Designing a minibinder against a Massilia DUF5063 protein

The site on this DUF5063 domain-containing protein from Massilia posed a mixed chemical problem. Aromatic and aliphatic side chains lay beside acidic groups and exposed backbone, so a binder had to cover a greasy surface without stranding the polar atoms around it.

The target sequence was: MSQDTLDTIAPFVESVRAFCRWAEGDLLPGDAQMTAARRHLARLYAQALDLPQRDCDWGDEARKVSHEAWSAMFKRFGALPVNYYAESANPLDIAGGDTMIGDLADDLADIWRDLKHGLNLLDGGEADAALFHWREHFIIHWGSHAASALNVLQYWEQRQPRTWA

The starting binder, 82 residues long, was: GRYPVLSVSDDVTDEDVEKVLDLLLAPDVNEETAEEAVSILFKGKDISEEDRRDYVDMLLNAAENGREQDILGLIELSRKKQ

Predicted starting complex, target first:
């Protein structure tokens, strides 16, 4: 909980707040929401790679986002023009890894829950626990959701005739 | 998360698939009709409660959002997985 650590992660914290405000805010039209999602996730992913390692106990369990809140966010993202997509269970297996089904609404809701939990920890005065939570869950959970979502969002963007510059 | 693709039962016919689509594309689709659709697709198979619940949730969510192409794609993928 040093001021130097807070200064170092401040850009990431701002990106987390912007993502959560976007997710929790008024819905944009579907196409604009897809474009916004891609921009948010790209920033978060890049910044998460540079998060410093911090050994810390897990934070206050009372700061968790409830299953009910997650479910409401999941249903909210159900309004996007894309939900289900195919991806490889093992993308390094060129010969034929099994197909898995991803869900863009689930990706966004899972990312939101992990990031929001860290914000609740930070705003509750547990900054070291927030950083530990964000970094550890990036490695084991929301990072893979973000990568899968970014692939789908990129594929979708390339097929939009009005998005070419 | 991600969901593994389950193979439909060996004895699922085109008639069974048409019945599943009637259930899922009906205006009154709900959890009970999604559960019936899954029961038809996986009749006689010993699938885990978790996998069954996942398929019910996937099909119901697609149906409630009017996503016919997702429903067709999920069924087709499950039929060709063997």
């Amino acid at each position: 909980m040093s001021q130097d650590t807070l200064d170092t992660i401040a850009p990431f914290v701002e990106s987390v707040r912007a993502f959560c405000r976007w997710a929790e805010g008024d819905l944009l039209p579907g196409d604009a929401q897809m474009t916004a999602a891609r921009r948010h996730l790209a920033r978060l992913y890049a910044q998460a790679l540079d998060l410093p390692q911090r050994d810390c106990d897990w934070g206050d369990e009372a700061r968790k986002v409830s299953h009910e809140a997650w479910s409401a966010m999941f249903k909210r993202f159900g309004a996007l023009p894309v939900n289900y997509y195919a991806e490889s269970a093992n993308p390094l297996d060129i010969a034929g890894g099994d197909t898995m089904i991803g869900d863009l609404a689930d990706d966004l809701a899972d990312i939101w829950r992990d990031l929001k939990h860290g914000l609740n920890l930070l705003d509750g005065g547990e900054a070291d626990a927030a950083l530990f939570h964000w970094r550890e869950h990036f490695i084991i959970h929301w990072g893979s959701h973000a990568a899968s979502a970014l692939n789908v969002l990129q594929y979708w963007e390339q097929r939009q005739p009005r998005t070419w510059a | 998360g991600r969901y593994p693709v389950l193979s439909v039962s060996d004895d699922v016919t085109d008639e069974d698939v048409e019945k599943v689509l009637d259930l899922l594309l009906a205006p009154d689709v709900n959890e009970e009709t999604a559960e019936e659709a899954v029961s038809i697709l996986f009749k006689g198979k010993d699938i885990s409660e978790e996998d069954r619940r996942d398929y019910v949730d996937m099909l119901l969510n697609a149906a409630e959002n009017g996503r016919e192409q997702d429903i067709l794609g999920l069924i087709e993928l499950s039929r060709k997985k063997q």

All structures and binding effects described here were computed, and none was measured. Each candidate was made from the best design so far, called the template, and compared with it. Every swap was in the binder.

1. Tyr55Val + Met58Val altered two residues in helix 3. Tyr55 had grazed target Ile101, while Met58 had rested against target Tyr84 and Ile101 and formed a hydrogen bond to Tyr84 through its backbone. The candidate was inferior by the score. No reliable pose emerged, but the short, branched valines may have left space unfilled or suited the helix poorly.

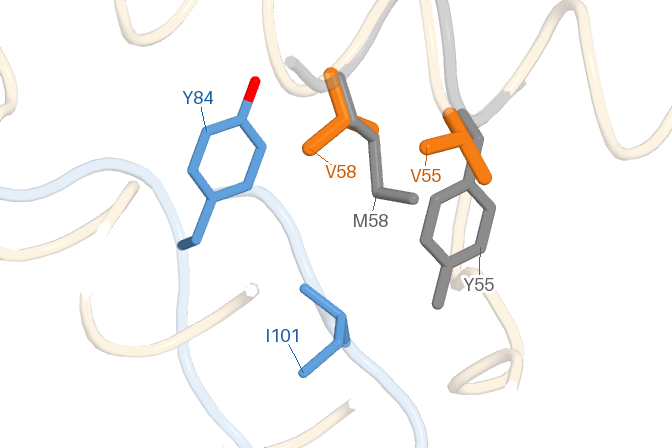
Met58Val and Tyr55Val near target Tyr84 and Ile101, with old side chains in gray, new ones in orange and target residues in blue. Here and below, any dashes link polar atoms that lie close in one sampled model; the text counts only contacts that most of the models share.

2. Met58Phe + Asn65His replaced the same methionine, along with an asparagine that had lightly touched target Gly78. Computed binding went down sharply, and the binder could not be placed with confidence. A rigid ring may have fitted badly where flexible methionine had lain, although the histidine could also have been responsible.

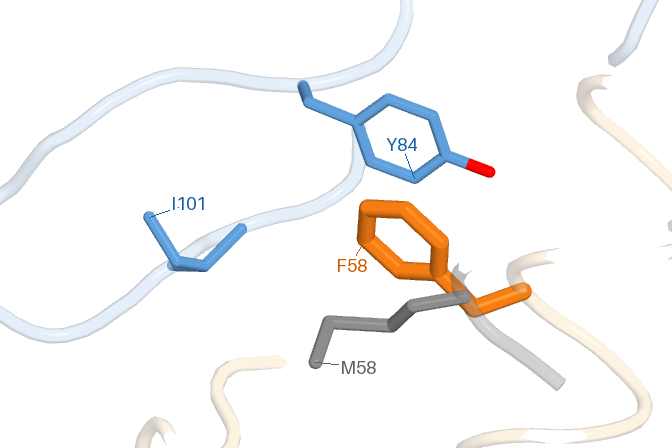
Met58Phe beside target Tyr84 and Ile101.

3. Ala62Glu + Asp70Ala changed two neighbors of target Tyr84: Ala62 in helix 3 had just reached it, and Asp70 in helix 4 had leaned against it. The pair was predicted to be very harmful. With no dependable pose, crowding by the glutamate and loss of the aspartate's contact remained only possible explanations.

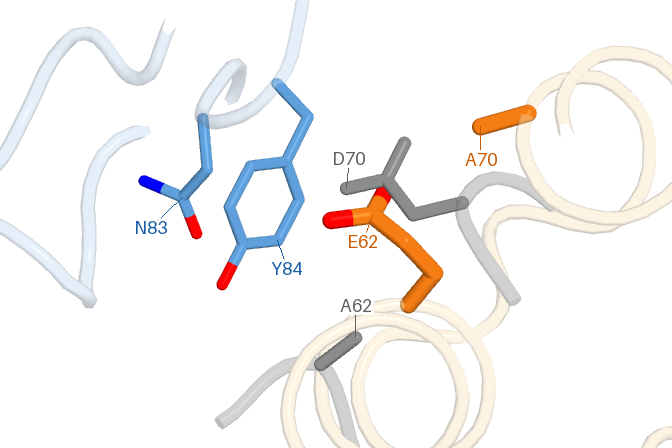
Ala62Glu and Asp70Ala with target Asn83 and Tyr84.

4. Tyr3Thr fell in the binder's N-terminal loop, where Tyr3 had shared a backbone-to-backbone hydrogen bond with target Ile101. The swap was predicted to be harmless but offered no clear gain, so the template stayed. Threonine kept the bond, although binder Leu74 lost its contact with target Tyr84. The position was probably tolerant because that bond required no particular side chain.

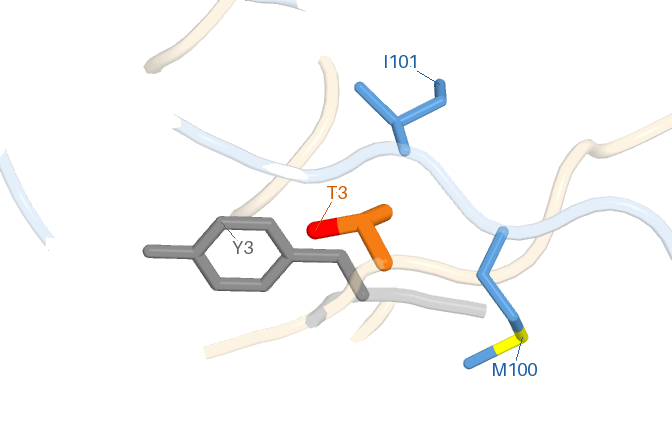
Tyr3Thr alongside target Met100 and Ile101.

5. Leu74Ile reshaped a helix 4 residue that had sat against target Tyr84 and Ile101. Superior by the score, this candidate became the template. Isoleucine kept both contacts, while binder Ala62 settled against Tyr84 and binder Arg67 gained packing and a hydrogen bond to the backbone at target Pro81. Moving the side chain's branch point may have let the neighboring surfaces sit closer together.

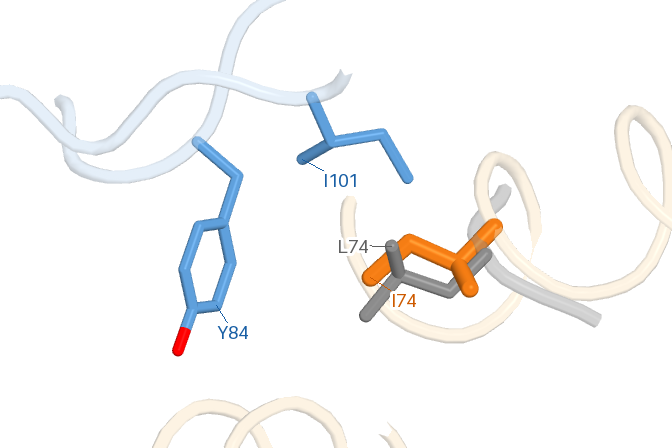
Leu74Ile with target Tyr84 and Ile101.

6. Ala62Val + Lys81Arg enlarged the alanine now touching target Tyr84 and exchanged the helix 4 lysine that had formed a salt bridge with target Asp98. Computed binding dropped steeply, and no trustworthy pose was found. Since arginine preserved the positive charge, extra bulk at position 62 seemed the likelier cause, though neither swap was tested alone.

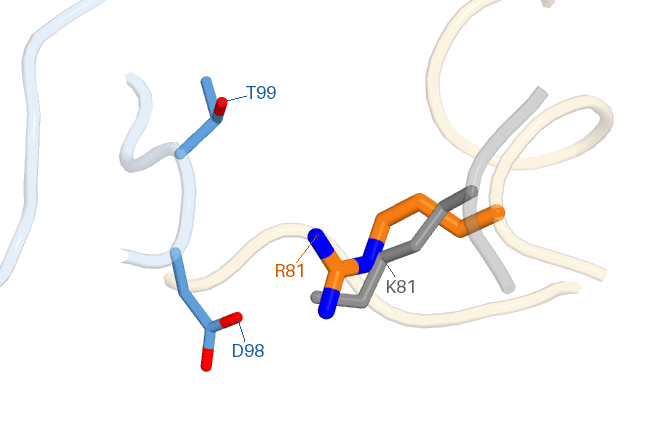
Lys81Arg near target Asp98 and Thr99.

7. Met58Ser + Asn61Leu replaced the methionine covering target Tyr84 and Ile101 and a helix 3 asparagine that had hydrogen-bonded to Tyr84. By the score the candidate was far inferior. Its placement was uncertain, but serine offered little nonpolar surface and leucine had no side-chain group for hydrogen bonding, so either could have loosened the fit around the tyrosine.

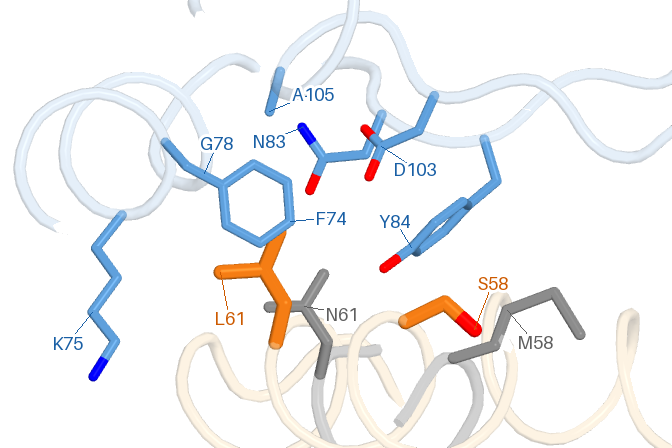
Met58Ser and Asn61Leu among target residues including Phe74, Asn83 and Tyr84.

8. Ser7Pro + Asp16Thr changed one residue in the N-terminal loop and one in helix 1, neither in consistent contact with the target. Computed binding went up, and both swaps joined Leu74Ile in the template. The new residues also made no lasting contact, and binder Arg67 lost its packing against target Pro81, so the contacts did not explain the gain. Proline may have stiffened the loop.

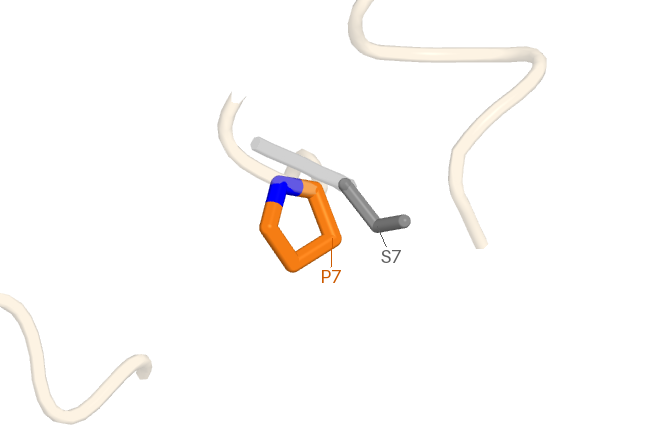
Ser7Pro, with no target residue close enough to be drawn.

9. Arg2His exchanged a loop residue that, in this template, had only brushed target Met100, Ile101 and Gly102. Computed binding stayed about level, and the swap was not kept. Histidine lay against Met100, a contact that perhaps made up for whatever the arginine had offered.

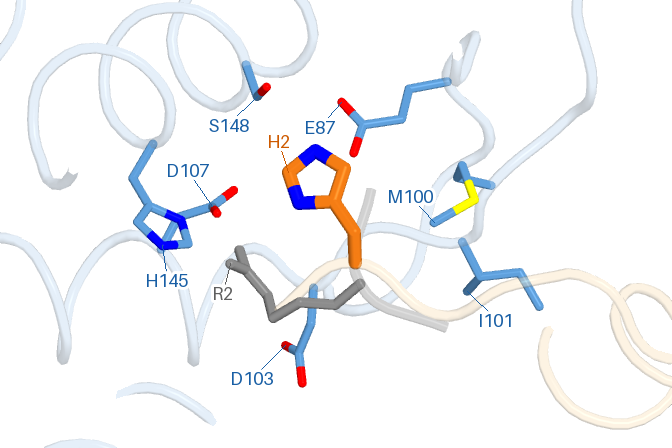
Arg2His amid target residues including Glu87, Met100 and Asp107.

10. Gly1Lys + Asp51Glu altered the first residue, which had skimmed target Ile101 and Gly102, and a helix 3 residue with no regular target partner. The pair was predicted to be very helpful and was carried into the template. The backbone of Lys1 hydrogen-bonded to target Asp106, as that of Gly1 had in the starting design, while Glu51 found no steady partner. Binder Asn65 gained a hydrogen bond to target Asn83 and binder Asp70 gained one to the backbone of target Tyr84, while binder Arg67 lost its bond to target Pro81. Added positive charge near an acidic surface may have helped, but the two swaps' contributions could not be separated.

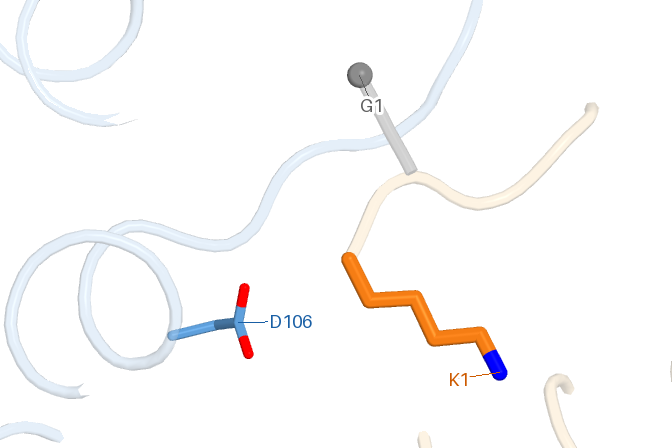
Gly1Lys beside target Asp106, with the old binder laid onto the new pose.

11. Asn65Tyr + Arg67Met changed the end of helix 3 and the following loop. Asn65 had touched target Gly78 and hydrogen-bonded to target Asn83. Arg67 had lain against Asn83 and hydrogen-bonded both to it and to the target backbone at Gly78 and Leu80. The candidate proved inferior by the score. Tyr65 kept the Gly78 contact and bonded to the backbone of target Lys75, while Met67 rested on target Asn83 and Tyr84. These contacts probably failed to repay the loss of the polar network.

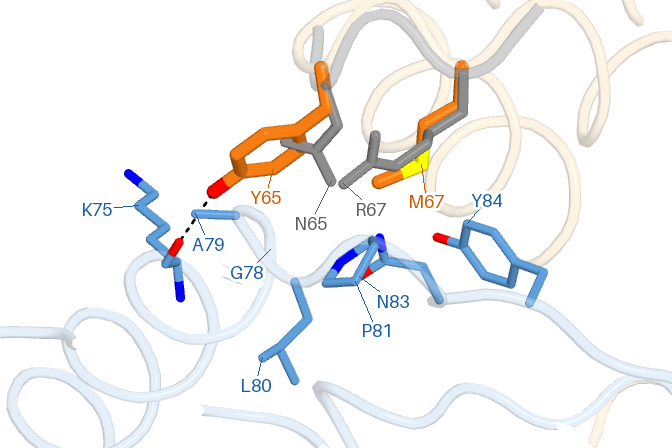
Asn65Tyr and Arg67Met with target residues including Lys75, Gly78, Leu80 and Asn83.

12. Arg67Gln + Asp70Phe replaced that same arginine and the aspartate that had touched target Tyr84 and bonded to its backbone. Computed binding went far down, leaving no credible pose. Glutamine may have lacked the arginine's reach, and a phenylalanine side chain could not have supplied the aspartate's hydrogen bond.

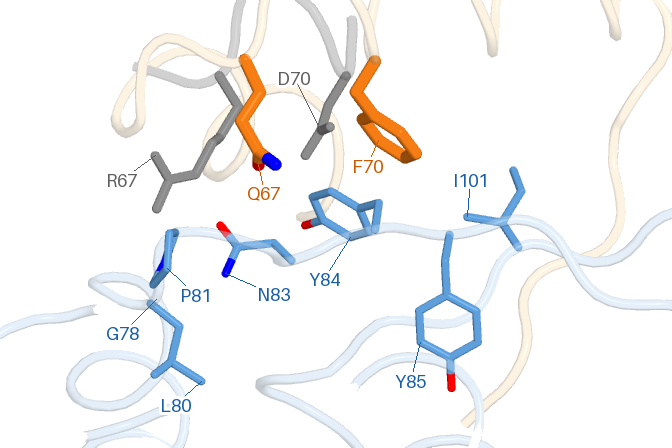
Arg67Gln and Asp70Phe near target residues including Gly78, Leu80, Asn83 and Tyr84.

13. Arg2Gly + Lys81Glu changed charges at both ends of the binder. In the current template, Arg2 had formed salt bridges with target Glu87 and Asp107, hydrogen-bonded to Ser148 and lain along Glu87 and Met100, while Lys81 had paired with target Asp98. The combination was predicted to be severely harmful. Gly2 made only glancing contacts, and Glu81 had no stable partner. Binder Lys1 and Asn65 also lost their hydrogen bonds, and binder Pro4 came away from target Met100. Weaker attraction to the acidic site was a plausible cause.

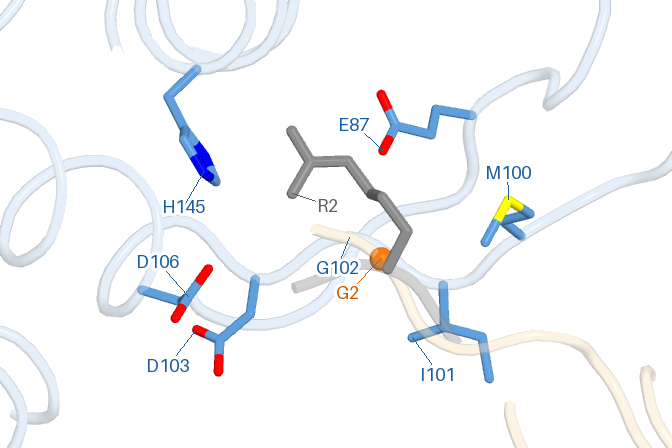
Arg2Gly with target residues including Glu87, Met100, Ile101 and Gly102.

14. Arg67Ile + Asp70Met put nonpolar side chains in place of two that had bonded to target Asn83 and the backbone around it. The result was greatly inferior by the score. Met70 still touched target Tyr84, but Ile67 made no persistent contact. Binder Asn61 lost its bond to Tyr84, and binder Asn65 lost its hold on target Gly78 and Asn83. Nonpolar contact apparently could not stand in for hydrogen bonds here.

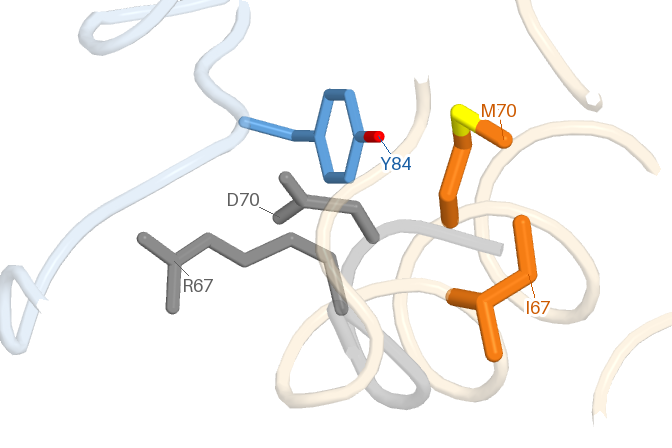
Arg67Ile and Asp70Met near target Tyr84, with the old binder laid onto the new pose.

15. Tyr3Leu + Asn61Glu replaced a tyrosine that had both touched target Ile101 and paired with its backbone, and an asparagine that had met target Phe74 and bonded to target Tyr84. Computed binding went down. Leu3 kept only the backbone bond, while Glu61 retained both contacts but brought negative charge close to target Asp103. Binder Asn65 and Asp70 lost their hydrogen bonds, and binder Arg67 traded its packing against target Asn83 for a bond to the backbone of target Pro81. Because position 3 had earlier tolerated threonine, charge repulsion seemed the likelier explanation, though it was not isolated.

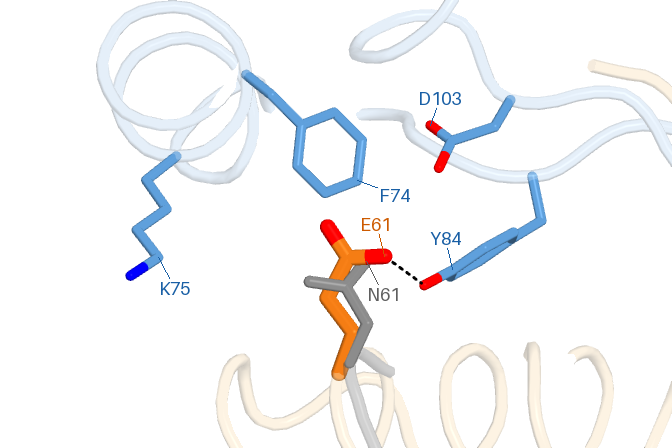
Asn61Glu with target Phe74, Lys75, Tyr84 and Asp103.

16. Arg2Glu + Lys81Tyr exchanged the arginine paired with target Glu87 and Asp107 and the lysine paired with target Asp98. A large fall in computed binding followed. Glu2 still lay against target Met100 and Glu87, but now faced a like charge, and Tyr81 scarcely reached Asp98. Binder Ala62 and Asn65 lost contacts as well. The missing salt bridges and added repulsion probably contributed to the decline.

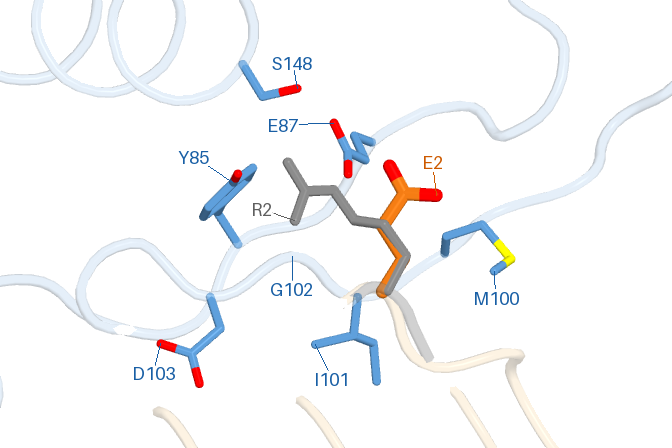
Arg2Glu among target residues including Glu87, Met100 and Ser148.

The best design overall was candidate 10, which carried Gly1Lys + Ser7Pro + Asp16Thr + Asp51Glu + Leu74Ile. It was far superior to the start by the score, and its interface was predicted with confidence.

Its sequence was: KRYPVLPVSDDVTDETVEKVLDLLLAPDVNEETAEEAVSILFKGKDISEEERRDYVDMLLNAAENGREQDILGIIELSRKKQ

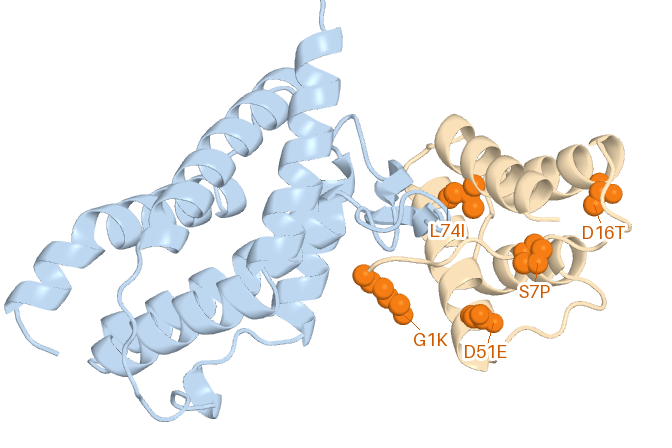
The whole final complex, with the target in pale blue, the binder in pale orange and side chains that differ from the start as orange spheres.

The predictions favored a close nonpolar fit over target Tyr84 and Ile101, supplied by the binder's flexible Met58, small Ala62 and branched Ile74, with the untested Val5 and Leu77 alongside. Beside that patch they favored side chains able to form hydrogen bonds: neutral Asn61 and Asn65, long Arg67 and short Asp70, directed at target Asn83, Tyr84 and the nearby backbone. Binder position 3 paired with target Ile101 through its backbone and tolerated threonine.

The predictions also favored basic side chains at binder positions 1, 2 and 81, near the target's acids, although histidine was tolerated at position 2 in an earlier template. Pro7, Thr16 and Glu51 arrived in favorable pairs but had no steady role at the interface. Judging from paired swaps, the changes to avoid were added bulk at position 62, replacement of Met58, nonpolar side chains at 67 and 70, and negative charge at 2, 61 or 81.